# Design review of a minibinder against a bacterial DUF2808 domain-containing protein

Target, a DUF2808 domain-containing protein: MIRSLFSLTLVLAMALPACAEESAVHAIALDGGKPAVVSGNISSGKKIPLDWAAKSSVACFPGTRFEMFDGNHVFYRVELPARSEMKIKLVPRDRSKVINLYALRQGAGGDQPVPPDVDSAISAEASYPLYAKTGTRTIKNPDDGTRKIDFISVNKPYSILIGVAGGKGSVEGEYELSVAVDKR

Starting minibinder: GRQERAIRRLMIRLVELMENPSSDPAERRRAARELARELAREIDAVARGLPSREARRLFLQEVRRKVPGQGEPQVRVFRRELQRLVDEIERR

Backbone model:
């Protein structure tokens, strides 16, 4: 037996399914400074483990608000040029749906990791509803479902990984995602 | 407005700290704490100019959302110090 031939066949067959699942990151191209607008639905994504974020130095995401990101996740990637400002906006089509936004600032060029395969040291921003209750009173923050994240670059470019995630276990919900980049 | 410009200046200066760190770890931490203190003074000035306690609370909540979660040691020092100072401002 020709153990090496059998072993090589098994390794190759097992690797192919994993590669097929990694195509879930959608590229966003910014054309001539015009905002990019993408329509989507979190039903096209899947739930992911969130322990990578619980170990993060990022306050509140999602180590203290896990339930706001425990539904389906859809990923996008967009480049942030040097000396620029990026505005990311998410609007649920049904504003009563709990759909939230996060983004990771990663290095430009080459392959960058995608959740859940990220290290907790990766820089992140998040946008989700915050509610406060003070004593016997409930203080409501205005919340129309819109989620926003901004990034600024100085002398270095970055690769921004955007996550659109259902909250409270949500696995379905239409949204519009827009990304604008302006030179500084 | 004024609040947005203050937050924008904060983000620019923080990104500069990340991109051009001193080679000396102690200097990186000192710069991070000083940036946090300088920025807290700007935040306090903006907060004192707001017309209500609710407006002030919402502004400080937005500031907390903009505090970066980067893993670099100097960014963690900046974040810890700024969060402490913002909490002090809110308690006033």
């Amino acid at each position: 037996m020709i153990r090496s031939l059998f072993s090589l066949t098994l390794v190759l067959a097992m690797a192919l399914p994993a590669c097929a699942e990694e195509s879930a990151v959608h590229a966003i191209a910014l054309d001539g400074g015009k905002p990019a607008v993408v329509s989507g639905n979190i039903s096209s994504g899947k739930k992911i483990p969130l322990d990578w974020a619980a170990k993060s130095s990022v306050a509140c995401f999602p180590g203290t608000r896990f339930e706001m990101f425990d539904g389906n996740h859809v990923f996008y990637r967009v480049e942030l040029p040097a000396r620029s400002e990026m505005k990311i906006k998410l609007v649920p089509r049904d504003r009563s749906k709990v759909i939230n936004l996060y983004a990771l600032r990663q290095g430009a060029g080459g392959d960058q990791p995608v959740p859940p395969d990220v290290d907790s040291a990766i820089s992140a921003e998040a946008s989700y509803p915050l509610y406060a209750k003070t004593g016997t009173r409930t203080i409501k923050n205005p919340d129309d479902g819109t989620r926003k994240i901004d990034f600024i670059s100085v002398n270095k470019p970055y690769s921004i990984l955007i996550g659109v995630a259902g909250g409270k276990g949500s696995v379905e919900g239409e949204y519009e995602l827009s990304v604008a980049v302006d030179k500084r | 407005g004024r609040q947005e410009r203050a937050i924008r200046r904060l983000m620019i200066r923080l990104v500069e700290l990340m991109e051009n760190p001193s080679s000396d770890p102690a200097e990186r931490r000192r710069a991070a704490r000083e940036l946090a203190r300088e920025l807290a003074r700007e935040i306090d000035a903006v907060a004192r100019g707001l017309p209500s306690r609710e407006a002030r609370r919402l502004f400080l909540q937005e500031v907390r959302r903009k505090v970066p979660g980067q893993g670099e040691p100097q960014v963690r020092v900046f974040r810890r110090e700024l969060q402490r100072l913002v909490d002090e401002i809110e308690r006033r």

All structures and binding effects described here were computed, and none was measured.

1. The first mutant carried M18->E in helix 1 of the binder, where the methionine only grazed target R105. Predicted binding improved, and this mutant became the baseline. E18 formed a salt bridge with R105, the binder shifted on the target, and binder R65 lost its hydrogen bond to the backbone of target Y128. Giving the arginine an oppositely charged partner probably outweighed that loss.

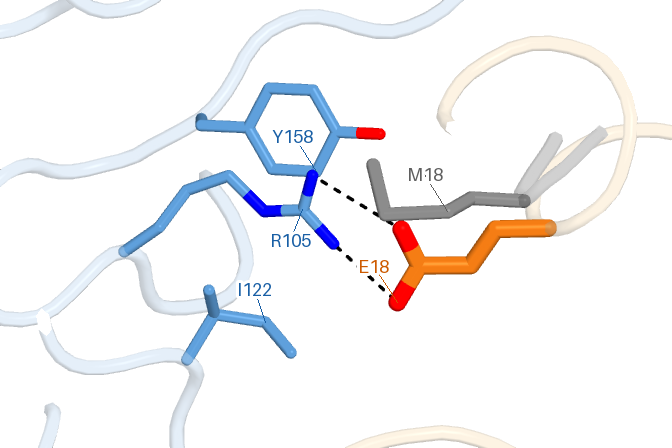
M18->E beside target R105, I122 and Y158, with the old side chain in gray, the new one in orange and target residues in blue. The close-ups each come from a single predicted structure, whose polar contacts are dashed; a bond that most other predictions lack is treated as absent in the text.

2. Q70->V altered the loop after helix 3, where the glutamine hydrogen-bonded to target S56 and to the backbone of A121, a residue it also lay against. Predicted affinity was about the same, and the baseline was kept. Valine rested against target S56, A121 and I122, so nonpolar contact may have made up for the missing hydrogen bonds.

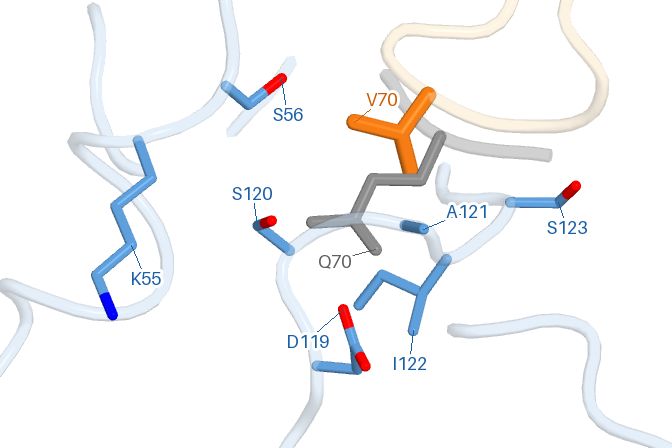
Q70->V among target S56, A121, I122 and S123.

3. R8->S replaced a helix 1 arginine that formed a salt bridge with target E85 while sitting near the like charge of target R184. The modelled interaction got weaker, and R8 stayed. Serine made no lasting contact, and the binder moved, with its E19 gaining a hydrogen bond to the backbone of target V154. The bridge to E85 was apparently worth more than any relief from repulsion by R184.

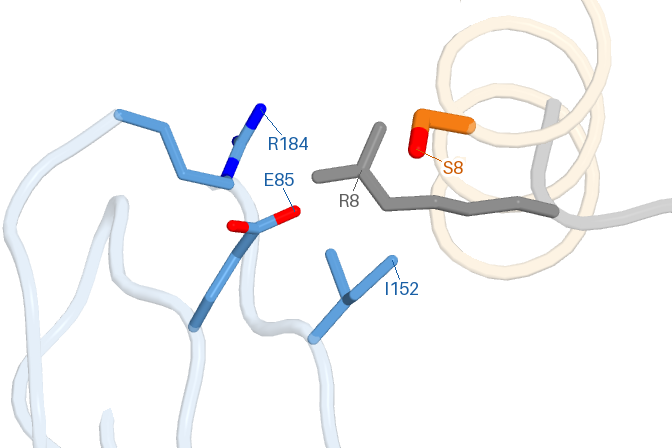
R8->S near target E85, I152 and R184.

4. This mutant combined K66->Q in helix 3 with Q83->T in helix 4. In the baseline, K66 only brushed target E125, and Q83 had no consistent contact. The pair was predicted to bind worse and was dropped. Q66 also just brushed E125, T83 stayed off the target, and the binder changed position. Losing a positive charge near E125 may have mattered, but the contacts explained little and the two substitutions were not tested separately.

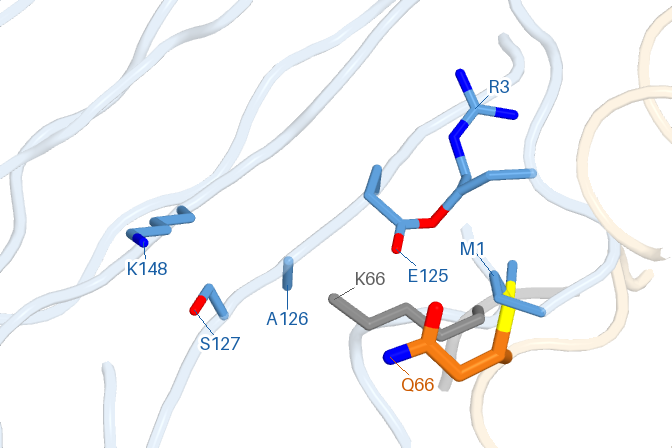
K66->Q near target E125, A126, S127 and K148.

5. E54->Y changed a helix 3 glutamate that had no regular contact with the target. Predicted binding was essentially unchanged, so the baseline stood. The tyrosine found no partner either, which probably explains why so different a side chain had so little effect.

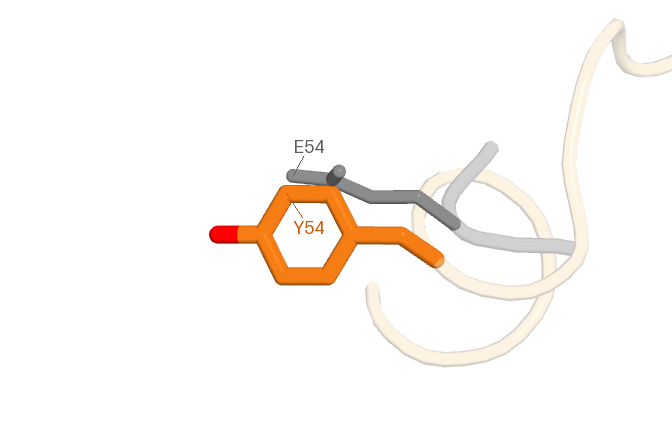
E54->Y, with no target residue close enough to be drawn.

6. E18->V and E19->V were made together in helix 1. E18 held the salt bridge with target R105, while E19 lay along target V154, N155 and K156 and hydrogen-bonded to Y158 and to the backbone of N155 and K156. Predicted affinity was far lower, and both glutamates were retained. The mutant could not be placed reliably on the target, so its contacts were unknown. Valine side chains can form neither salt bridges nor hydrogen bonds, which likely cost two neighboring anchors, though the share of each could not be separated.

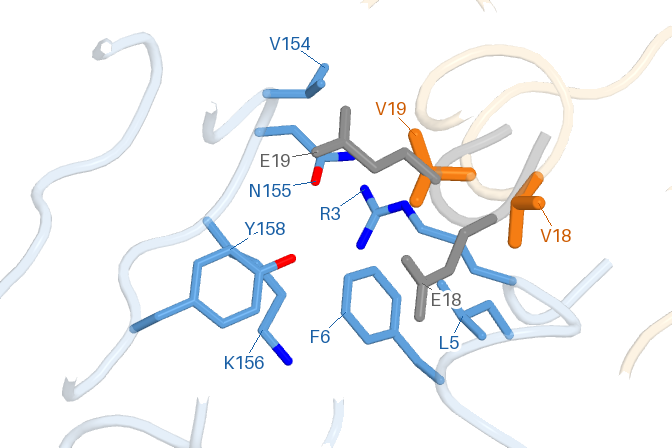
E18->V and E19->V, shown with target V154, N155, K156 and Y158.

7. The next mutant paired E19->Y with V67->L in helix 3. E19 made the same hydrogen bonds to target N155, K156 and Y158, whereas V67 had no persistent contact. This was expected to be a much weaker binder and was set aside. Again no dependable binding arrangement emerged. A bulky, neutral ring would plausibly be a poor stand-in for a carboxylate that accepts several hydrogen bonds, but L67 may also have contributed.

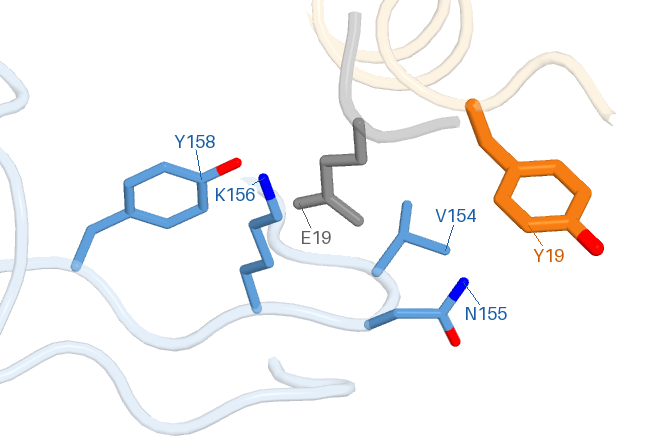
E19->Y near target V154, N155, K156 and Y158, with the mutant laid onto the baseline's pose.

8. R57->Y replaced a helix 3 arginine that, in the current baseline, made no sustained contact with the target. The modelled interaction got stronger, and the mutant became the baseline. Y57 settled against target A132 as the binder shifted, and new contacts appeared between binder E54 and target I139 and between binder Q70 and target S57. The flat ring probably covered the small, nonpolar alanine better than a flexible, charged side chain could.

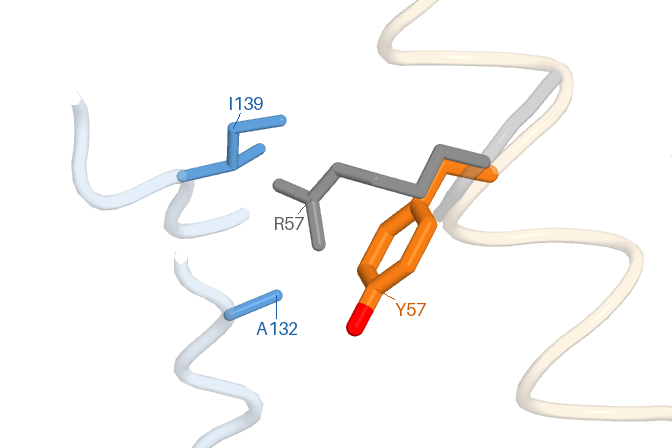
R57->Y beside target A132 and I139, with the previous binder laid onto the new pose.

9. I12->D changed a helix 1 isoleucine that nestled against target I152 and R184. Predicted binding was sharply reduced, and I12 was kept. The model gave no trustworthy placement for the complex. Although aspartate might seem a natural partner for R184, it removed a hydrophobic contact and would have put a charge against I152, which is the likely reason for the drop.

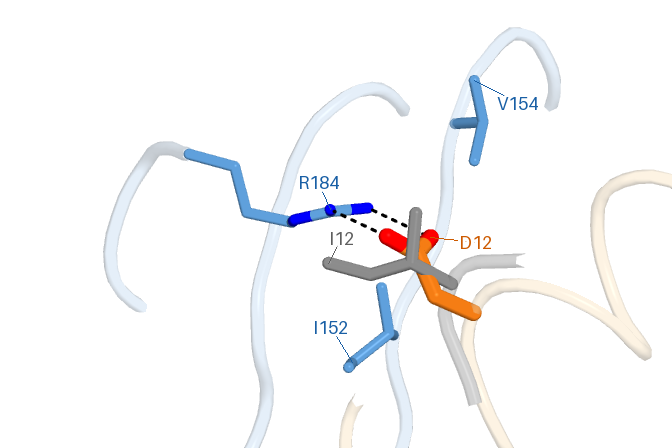
I12->D near target I152, V154 and R184.

10. Q70->S returned to the loop, where the glutamine now touched target S57 and hydrogen-bonded to the backbone of A121. Predicted affinity hardly moved, and the baseline remained. Serine made only glancing contact with target S56, S57, A121 and I122, and binder E19 lost its close fit against target N155. Together with the valine result, this suggested that the glutamine's hydrogen bonding contributed little.

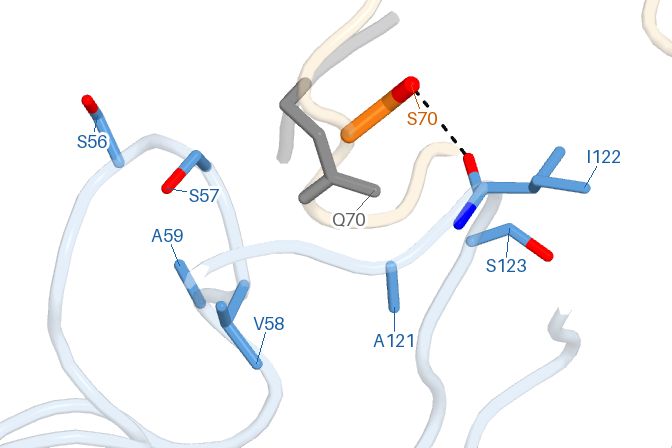
Q70->S among target S56, S57, A121 and I122.

11. K66->E reversed the charge of a helix 3 lysine that by this stage lay against target E125 and formed a salt bridge with it. The mutant was predicted to bind far worse and was not carried forward. E66 put a negative charge next to E125. In helix 1, M11 lost its contacts with target D150, F151 and I152, although V15 gained one with I152. Turning attraction into repulsion probably unsettled the interface well beyond the substituted site.

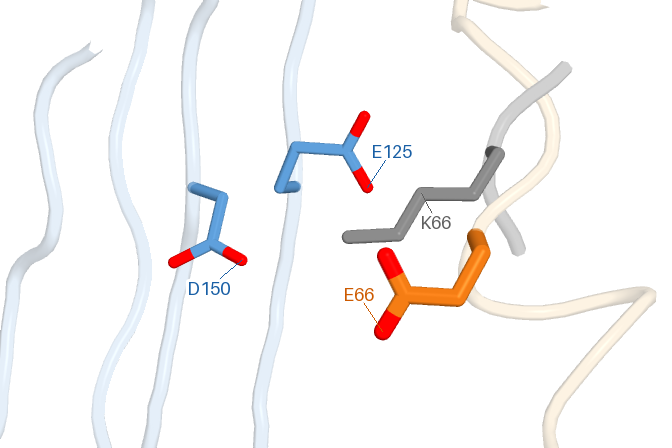
K66->E near target E125 and D150.

12. L58->N in helix 3 was combined with Q70->H. The leucine rested on target N141, and the glutamine touched target S57 and bonded to the backbone of A121. Predicted affinity was higher, and both substitutions entered the baseline. N58 hydrogen-bonded to N141, while H70 fitted against target S56, S57 and V58 and hydrogen-bonded to the backbone of S57, V58 and A121. Binder Y57 also reached target K133, and binder E19 lost its close fit against target N155. Both new side chains appeared to suit their polar surroundings, but neither could be credited alone.

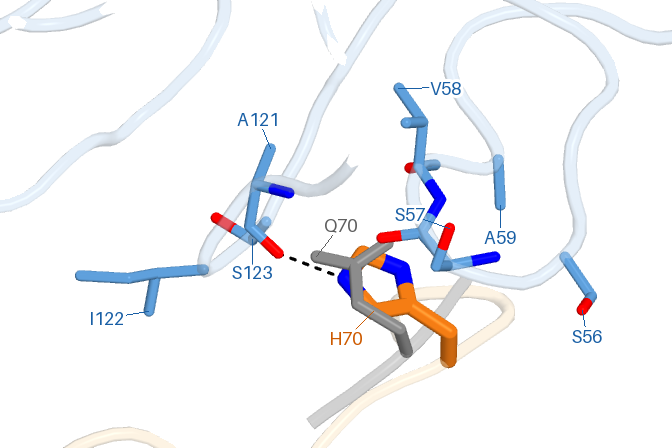
Q70->H among target S56, S57, V58 and A121.

13. Y57->N replaced the helix 3 ring that lay across target A132 and K133. Predicted binding was reduced, so the tyrosine stayed. Asparagine made no stable contact, and the neighboring N58 lost its hydrogen bond to target N141. The shorter side chain probably could not reach the surface that tyrosine covered, leaving this part of the helix less well seated.

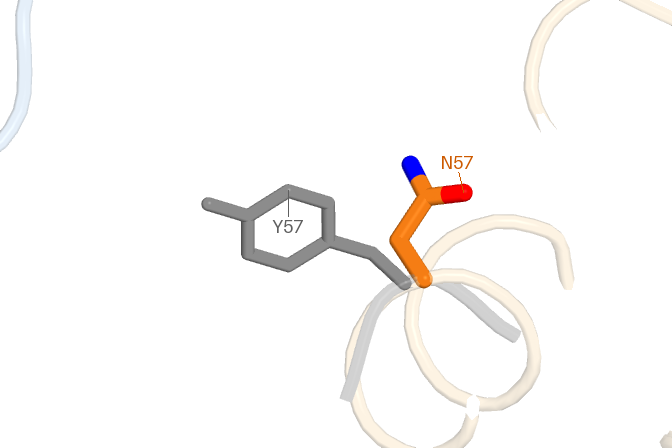
Y57->N, with the previous binder laid onto the new pose and no target residue close enough to be drawn.

14. E54->R and P68->F were both made in helix 3. The glutamate only skimmed target A132, and the proline sat against target S123. The mutant was expected to be a stronger binder and became the baseline. R54 hydrogen-bonded to target N141 and the backbone of K140, and F68 lay against target A59. Binder G69 gained a backbone-to-backbone hydrogen bond with target A124, binder H70 traded contact with target S57 for S123, and binder E19 gained a hydrogen bond to the backbone of target K156. Arginine's long reach and hydrogen-bond donors may have helped, as may the larger nonpolar surface and freer backbone of phenylalanine, but their effects were not isolated.

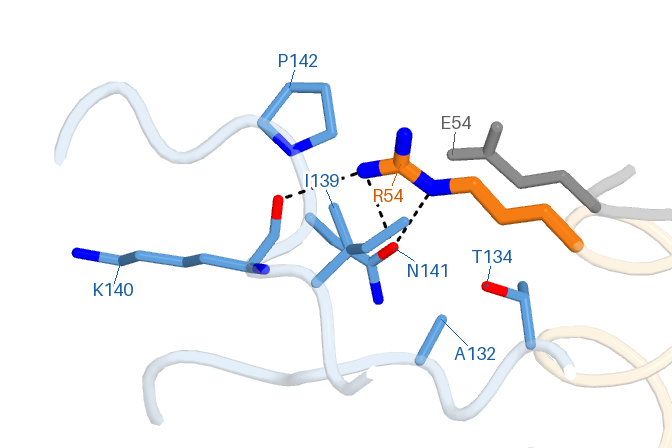
E54->R beside target A132, I139, K140 and N141.

15. E19->N shortened and neutralized the helix 1 glutamate, which touched target K156 and hydrogen-bonded to Y158 and to the backbone of N155 and K156. Predicted affinity was lower, and the baseline was retained. N19 still touched K156 and made a hydrogen bond to N155, but the bonds to Y158 and the K156 backbone were gone. A new contact between binder F68 and target F61 did not compensate. The site seemed to need glutamate's length, its charge or both, in keeping with the earlier mutants that put valine or tyrosine here.

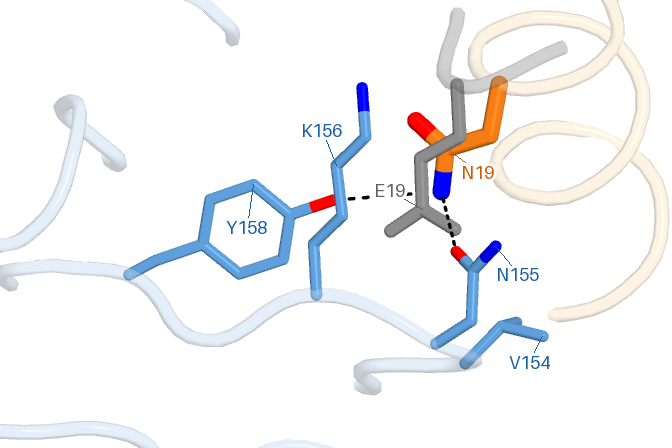
E19->N beside target V154, N155, K156 and Y158.

16. Y57->R restored the original residue in place of the tyrosine that covered target A132 and K133. The modelled interaction got weaker, and the substitution was discarded. Arginine made only faint contact with A132, and binder N58 again lost its hydrogen bond to target N141. Since both asparagine and the much longer arginine fell short, the ring's broad surface probably mattered more than length alone.

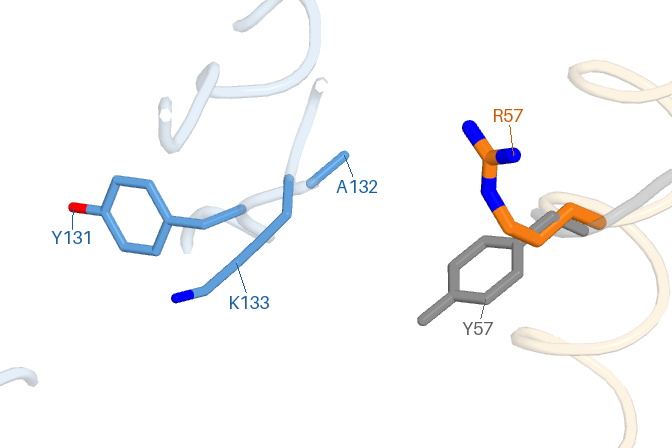
Y57->R near target Y131, A132 and K133.

The best design overall was mutant 14, which carried M18->E, E54->R, R57->Y, L58->N, P68->F and Q70->H. It was predicted to bind far better than the starting design, and its interface was modelled with confidence.

Final minibinder: GRQERAIRRLMIRLVELEENPSSDPAERRRAARELARELAREIDAVARGLPSRRARYNFLQEVRRKVFGHGEPQVRVFRRELQRLVDEIERR

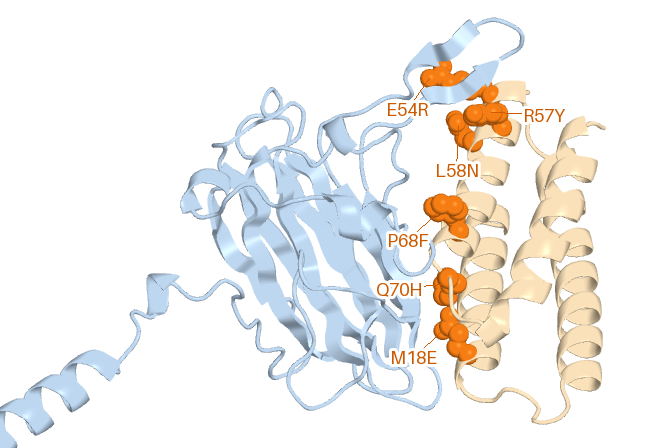
The final complex, with the target in pale blue, the binder in pale orange and the side chains that differ from the start as orange spheres.

On helix 1 of the binder, the predictions favored a hydrophobic center flanked by matched charges. M11, I12 and V15 covered target D150, F151, I152 and V154, although only I12 was tested. Around them, the preferred residues were arginine at 8 for target E85, glutamate at 18 for target R105, and glutamate at 19 for target Y158 and the backbone of N155 and K156.

On helix 3, they favored tyrosine at 57 over target A132 and K133, and lysine at 66 opposite target E125. Hydrogen-bonding side chains at 54 and 58 near target K140 and N141, phenylalanine at 68 against target A59, and histidine at loop position 70 were supported only as members of paired substitutions. Position 70 also tolerated valine and serine.

The largest predicted losses came from a negative charge at binder position 12 or 66 and from double mutants that put valine or tyrosine at 19. The predictions also argued against serine at 8, asparagine at 19, and asparagine or arginine in place of the ring at 57.